Scientist: The target is thioredoxin-dependent peroxiredoxin: MAVDSWRLVTKGSVPPNFTLKDQNGRPVSLNKFKGKPVVVYFYPADETPGCTKQACAFRDSYEKFKKAGAEVLGISGDDTASHKAFAQKYRLPFTLLSDEGNRVRKEWGVPGDLFGTLPGRQTYVLDKNGVVQYIYNNQFQPEKHIGETLKILQGL

The starting nanobody, numbered sequentially rather than by an antibody scheme, is: EVQLVESGGGLVQPGGSLRLSCAASGFTEIVYASSWVRQAPGKGLEWVATIEEDDGDTDYVDSVKGRFTISRDNAKKSLYLQMNSLRAEDTAVYYCAKSAALPDGGSKDYRGQGTLVTVSS

A model of the two together, with the target as the first chain:
């Protein structure tokens, strides 16, 4: 009997690799960051108030993430032009990746929030070996993602 | 057992107002956000508004900004939606929803059975 082929990315797993375009149209593969911690955060959409709060909170703490040796990757279904405008408008120093069609979001098993009315807001902390050390889901307190991830990074 | 009971729906003319209420009980988890979602006839569910429990911050779908106000009374364990300047497009079943924290860092969403709002001339 076949088990459901959708597998959630869970603590202790190594996520499936992806290659997605950044806000400048350049391909970025997750595996290229082996050797350093990676924060991968999935967010609903560019320029909504919650997503703007979250992105600005990562921006304002970005020196702390750099000091921890960590890469920050933001992922949404928006295209590269939208990501570029978003990053320019709010002066975001980190990478935004275009997951058009939400393929990577679905493959990682990021849950939809509020009965599927909103794409889920979920953050993963990967260690130097690409192993998931922490998963945080919180749709409506977007800035808490920053504090939770920094706390985990400091203990790696 | 978690219960969410919506009330206050009804028939109203365009430009009119309604106030929806939601009574909540039975939560053992910490609720961190409360929301209204709606389903218009023949359509899927749509997020309408959310209030965050920690700081009271609110957010709304663009089509209702300036017309709808979400609020709460934590002592009465009640959530409200004040709907002003109603339009035919606001016709829907409105559901109260609560988002609760799970111990493992995830969340679980609950909703009630809904209350019907009909905006018709």
């Amino acid at each position: 009997m076949a088990v459901d082929s959708w597998r959630l990315v869970t603590k202790g797993s190594v996520p499936p690799n992806f290659t997605l375009k950044d806000q400048n149209g350049r391909p970025v593969s997750l595996n290229k960051f082996k050797g350093k911690p990676v924060v991968v955060y999935f967010y609903p959409a560019d320029e909504t108030p919650g997503c703007t709060k979250q992105a600005c909170a990562f921006r304002d703490s970005y020196e702390k993430f750099k000091k921890a040796g960590a890469e920050v990757l933001g992922i949404s279904g928006d295209d590269t032009a939208s990501h570029k405008a978003f990053a320019q408008k709010y002066r975001l120093p980190f990478t935004l990746l275009s997951d058009e069609g939400n393929r990577v979001r679905k493959e990682w098993g990021v849950p939809g929030d509020l009965f599927g009315t909103l794409p889920g807001r979920q953050t993963y902390v990967l260690d130097k070996n690409g192993v998931v050390q922490y998963i945080y889901n919180n749709q409506f307190q977007p800035e808490k993602h920053i504090g939770e991830t920094l706390k985990i990074l400091q203990g790696l | 057992e978690v219960q969410l009971v919506e009330s206050g729906g009804g028939l109203v003319q365009p430009g009119g107002s309604l106030r929806l209420s939601c009574a909540a009980s039975g939560f053992t988890e910490i609720v961190y956000a409360s929301s209204w979602v709606r389903q218009a006839p023949g359509k899927g569910l749509e997020w309408v508004a959310t209030i965050e429990e920690d700081d009271g911050d609110t957010d709304y779908v663009d089509s209702v900004k300036g017309r709808f106000t979400i609020s709460r009374d934590n002592a009465k364990k009640s959530l409200y939606l004040q709907m002003n300047s109603l339009r035919a497009e606001d016709t829907a079943v409105y559901y109260c929803a609560k988002s609760a924290a799970l111990p493992d860092g995830g969340s679980k969403d609950y909703r009630g059975q809904g209350t019907l709002v009909t905006v018709s001339s």

Colleague: All structures and binding effects here are computed, and would need experiments to confirm them.

Scientist: Does S35D+S107F improve the nanobody's binding, or is it a liability?

Colleague: It's a large predicted liability. In the parent, CDR1's S35 rests against target L114, and CDR3's S107 grazes target N137. The new design has no reliable bound arrangement. A charge beside leucine may be costly, but the bulky phenylalanine could also contribute. Neither edit stays.

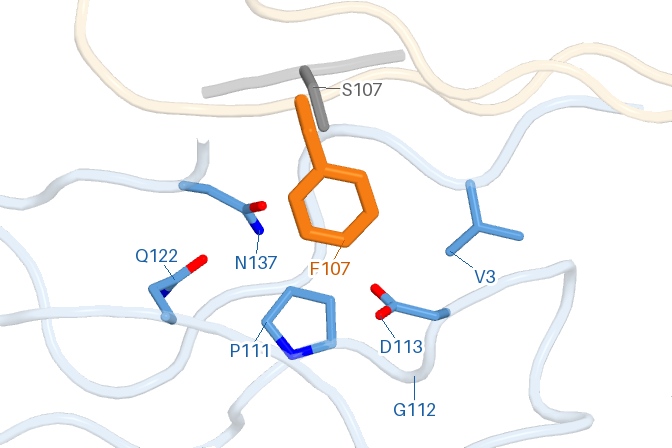
Binder edit S107F is shown with the old side chain gray, the new one orange, and target residues including D113 and N137 blue. Throughout, dashed lines are the polar contacts of just the one model drawn; only those that persist from model to model count as bonds in the text.

Scientist: How does S99T compare with the parent?

Colleague: It's predicted to outperform it by a wide margin, and becomes the parent. In CDR3, S99 only brushes target L114 and F140, whereas T99 settles against F140. Threonine's extra methyl group plausibly fills space beside the ring.

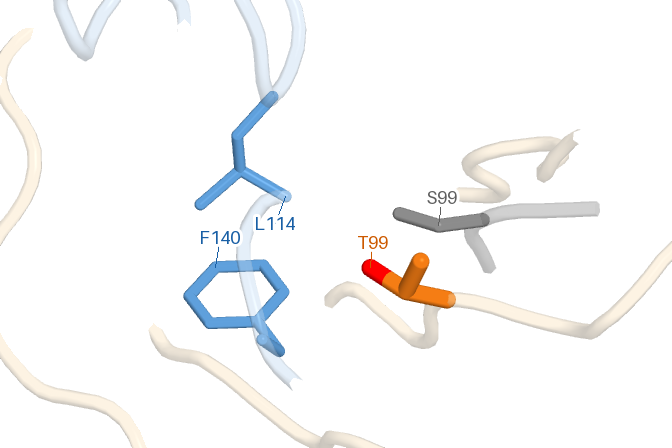
Binder edit S99T is shown with target L114 and F140.

Scientist: Which direction does binding move with D109S?

Colleague: Downward, in the prediction, so D109 stays. This CDR3 aspartate lies against target L114 and F115 and hydrogen-bonds to the L114 backbone. Serine keeps the packing but loses the bond, which probably explains the drop.

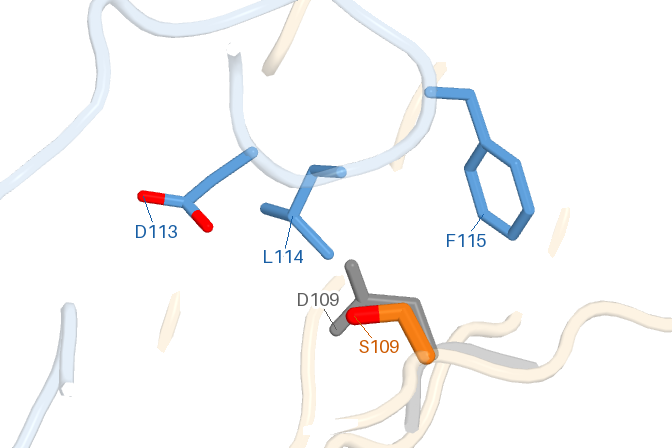
Binder edit D109S appears beside target D113, L114 and F115.

Scientist: Is the D57E+Y110F design worse at binding the target than the parent?

Colleague: No, it is predicted to be equivalent, and the parent stands. In CDR2, E57 preserves the salt bridge to target K53 and adds contact with target P49. CDR3 position 110 skims target F115 with either ring. Both edits conserve the basic chemistry, which may be why little changes.

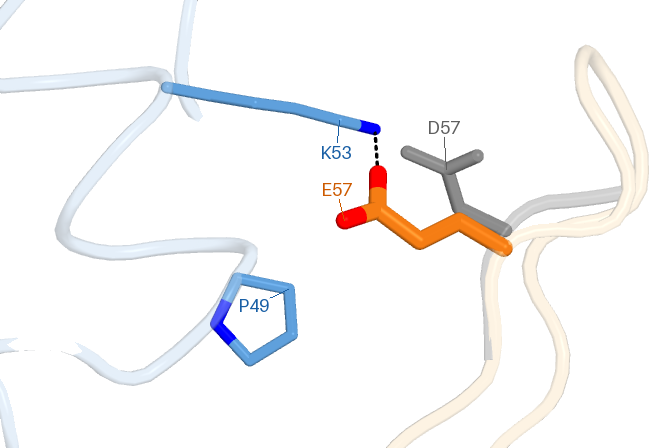
Binder edit D57E is shown with target P49 and K53.

Scientist: Is T99R+D109S worse at binding than the parent?

Colleague: Yes, far worse by prediction, and it's dropped. No dependable complex emerges. D109S already hurts alone, and replacing the compact T99 with a long, charged arginine may also disrupt the fit against target F140.

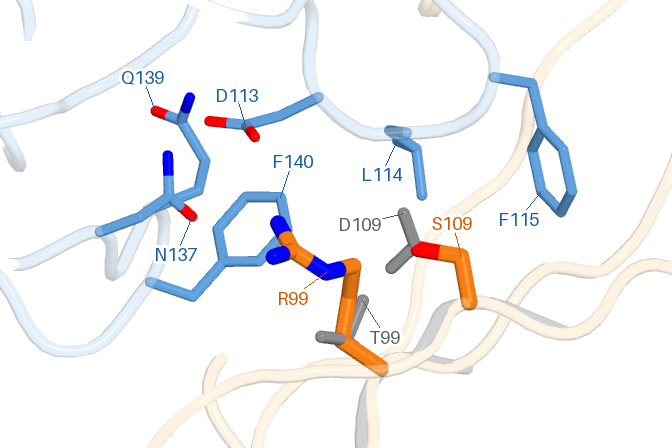
Binder edits T99R+D109S are laid onto the parent's pose near target L114, F115 and F140.

Scientist: Does E52F+D104G help binding, or hinder it?

Colleague: It's predicted to help, and both edits carry forward. CDR2 position 52 trades a salt bridge with target K53 for packing against target F140. CDR3 position 104 has no lasting contact before or after. Pairing aromatic rings seems the likelier cause, though this design can't separate the edits.

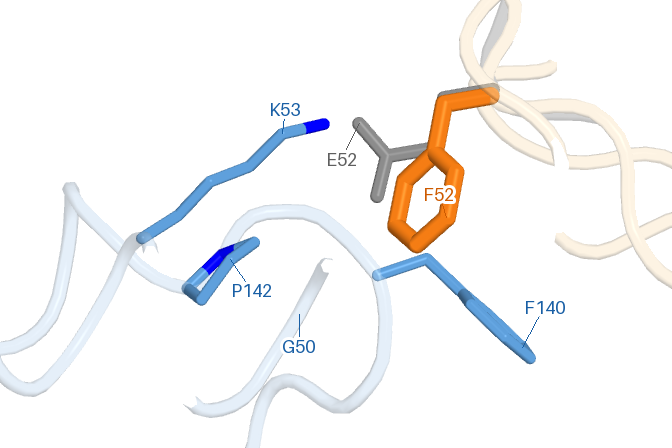
Binder edit E52F appears among target G50, K53, F140 and P142.

Scientist: How does F52E alone measure up against that parent?

Colleague: It's expected to underperform badly, so F52 stays. Glutamate regains the salt bridge to target K53, but contact with target F140 goes, and binder D57 stops packing against K53. With G104 unchanged, this isolates position 52, where covering a hydrophobic ring appears worth more than pairing charges.

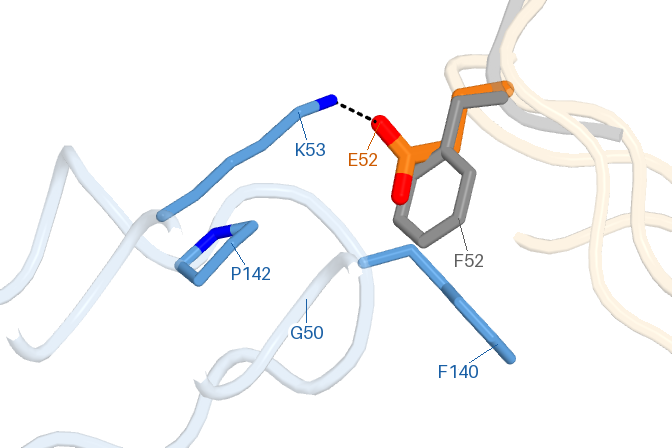
Binder edit F52E is shown with target G50, K53, F140 and P142.

Scientist: Which way does binding go with S35D+T58D?

Colleague: Sharply downward, as modelled, and neither edit is kept. In the parent, S35 lightly touches target L114 and F140, and CDR2's T58 brushes target P49. The design finds no convincing placement. Burying aspartate at 35 could explain both losses involving S35D, but it has a companion edit each time.

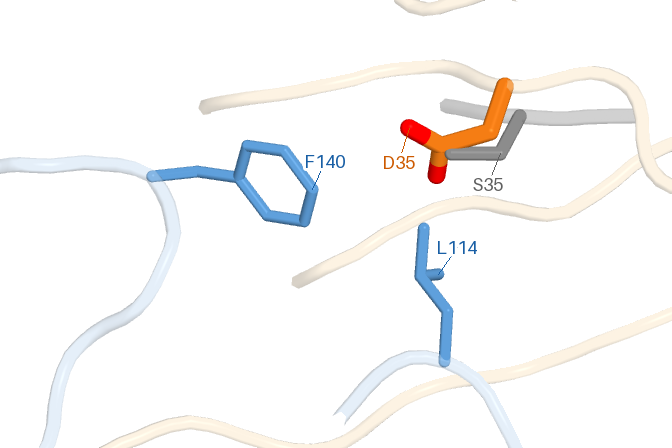
Binder edit S35D appears with target L114 and F140.

Scientist: Does T50E bind the target worse than the parent?

Colleague: Yes, it is predicted to be much worse, so T50 remains. That CDR2 threonine sits against target F140, and with glutamate the bound arrangement becomes uncertain. A longer, charged side chain probably fits poorly there and is costly to strip of water.

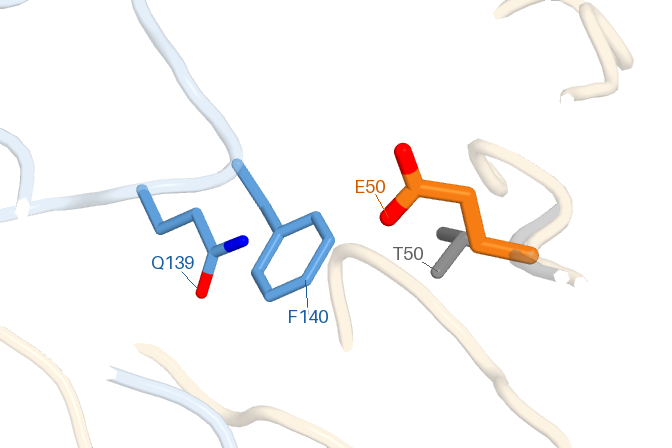
Binder edit T50E is shown beside target Q139 and F140.

Scientist: Is I30P+Y32V a weaker binder than the parent?

Colleague: No, it's predicted to be better, and becomes the parent. In CDR1, Y32 contacts target F140 and Q141, while V32 keeps only Q141. Position 30 makes no stable contact either way, and binder F52 gains contact with target G50. A smaller side chain or a stiffer loop might allow closer seating, but neither edit can claim the credit alone.

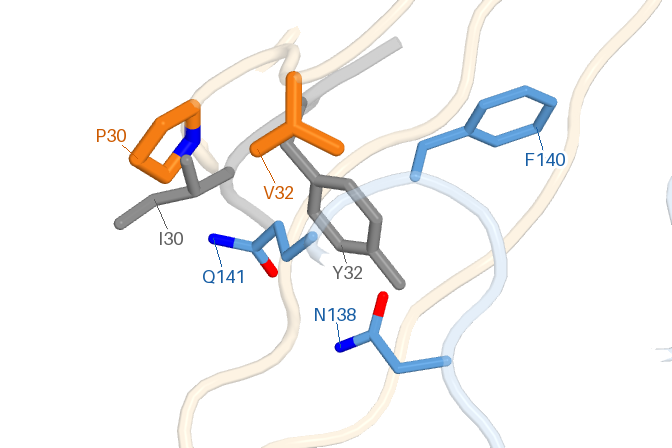
Binder edits I30P+Y32V appear with target N138, F140 and Q141.

Scientist: Is S35R an improvement or a liability?

Colleague: A severe liability, by prediction, so S35 stays. Serine just reaches target L114 and F140, while arginine leaves no trustworthy complex. This single edit suggests that the site has little tolerance for bulk, charge or both.

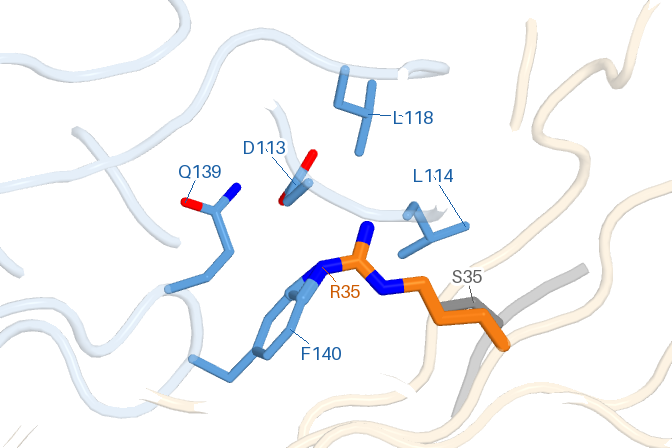
Binder edit S35R is shown near target L114, L118 and F140.

Scientist: How does F52Y+G105M fare against the parent?

Colleague: It's expected to roughly match it, and isn't adopted. Y52 still lies against target F140, and swaps packing on target G50 for a hydrogen bond to its backbone. In CDR3, M105 retains the backbone hydrogen bond to target Y136, adds one to N138, and packs against the target's Y136 and E148. The contacts don't explain why there is no gain.

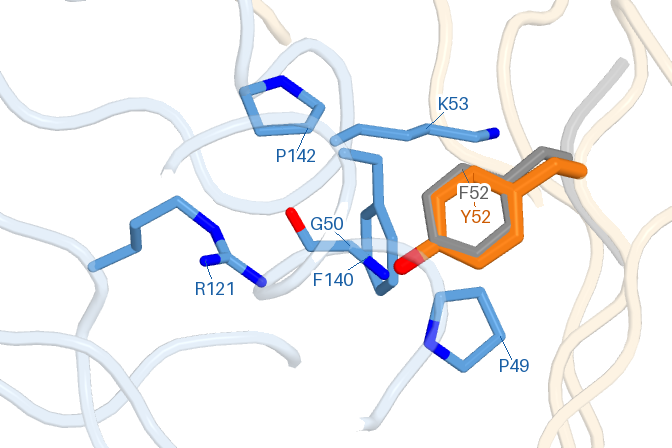
Binder edit F52Y appears near target G50, K53 and F140.

Scientist: Where does binding move with D55S+A101V?

Colleague: Downward, as computed, so the parent stands. CDR2's D55 forms a salt bridge with target K53, whereas S55 has no persistent contact. CDR3 position 101 grazes target Q141 either way, and binder S35 gains packing against target L114. The lost charge pair is the likelier cause, though valine may contribute.

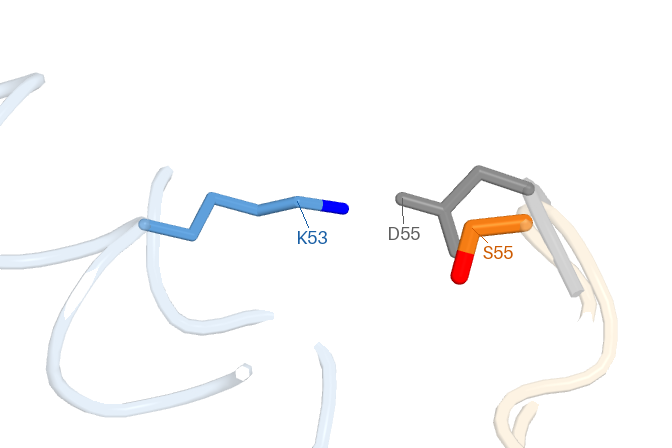
Binder edit D55S is shown with target K53.

Scientist: Is A33L+S35Y worse at binding the target than the parent?

Colleague: Yes, much worse in the prediction, and it's discarded. In CDR1, A33 nestles against target F140, with S35 at the edge of L114 and F140. Enlarging both gives no credible bound structure. Neither replacement is charged, so crowding at one or both positions is a reasonable inference.

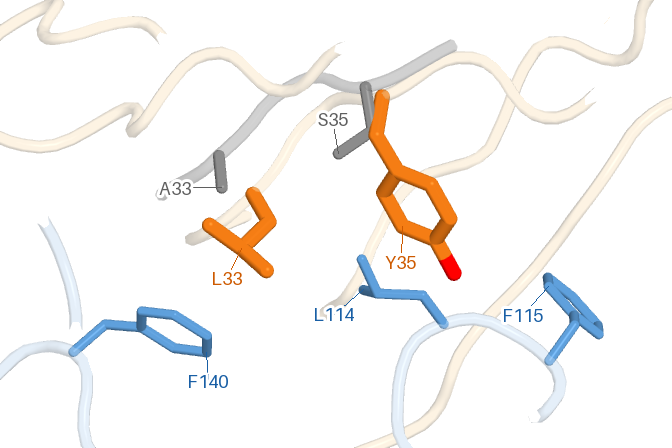
Binder edits A33L+S35Y appear beside target L114, F115 and F140.

Scientist: Does F52E+T99R bind less well than the parent?

Colleague: Yes, it's predicted to bind far less well, and neither edit stays. Binder F52 and T99 both press against target F140, and F52 also meets target G50. With two charges in their place, the design can't be positioned reliably, perhaps because the nonpolar surface around F140 is lost.

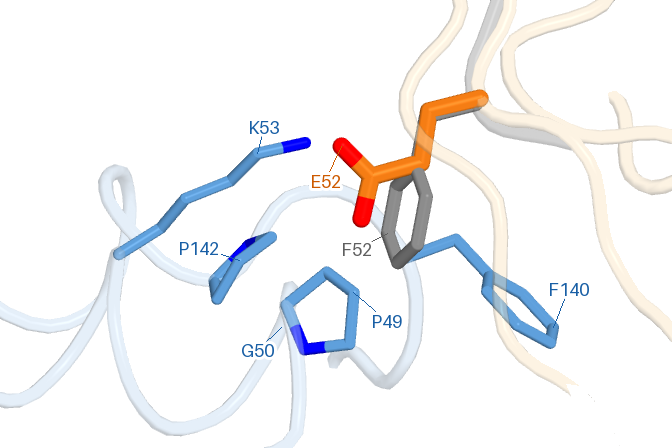
Binder edit F52E is laid onto the parent's pose near target G50, K53 and F140.

Scientist: Does D57Y improve binding, or is it a liability?

Colleague: It's a major predicted liability, so D57 stays. Aspartate both packs against target K53 and forms a salt bridge with it. Tyrosine contacts target P49 instead, and binder F52 loses target G50. The design with E57 keeps the bridge and holds level, so negative charge probably matters here.

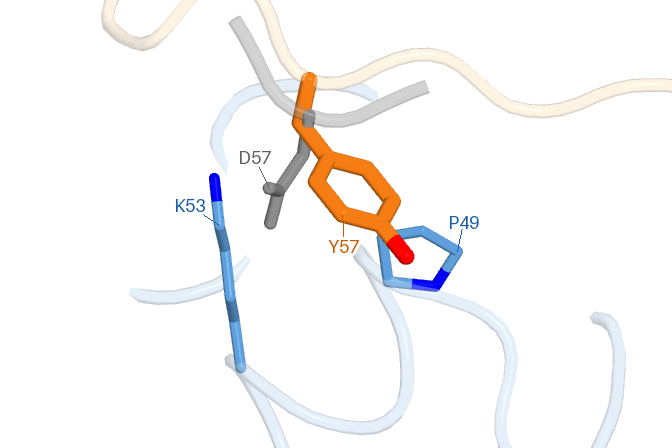
Binder edit D57Y is shown with target P49 and K53.

Scientist: Which design comes out best overall?

Colleague: The one carrying I30P+Y32V+E52F+S99T+D104G. It has a confidently modelled interface and is predicted to bind far better than the start: EVQLVESGGGLVQPGGSLRLSCAASGFTEPVVASSWVRQAPGKGLEWVATIFEDDGDTDYVDSVKGRFTISRDNAKKSLYLQMNSLRAEDTAVYYCAKTAALPGGGSKDYRGQGTLVTVSS

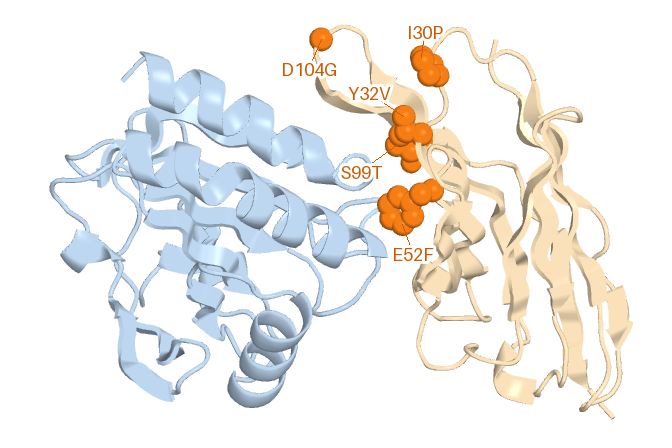
The final complex shows the target in pale blue and the binder in pale orange, with side chains that differ from the start as orange spheres.

Scientist: So what does this target want from a binder?

Colleague: The predictions favor a snug, uncharged surround for target F140: small A33, compact T50 and T99, and an aromatic ring at binder position 52. Nearby, they favor acidic side chains at binder positions 55 and 57 to pair with target K53.

Target L114 and F115 form another patch, met by framework V37 and R111 and by D109, whose hydrogen bond to the target backbone appears worth keeping. Framework W47 covers target T117 and L118, though no edit tests these framework contacts.

The predictions argue for keeping binder position 35 small and neutral, and against charge at 50, 52 and probably 99. Extra contacts alone don't assure a gain, and even a salt bridge looks a poor trade for packing against target F140.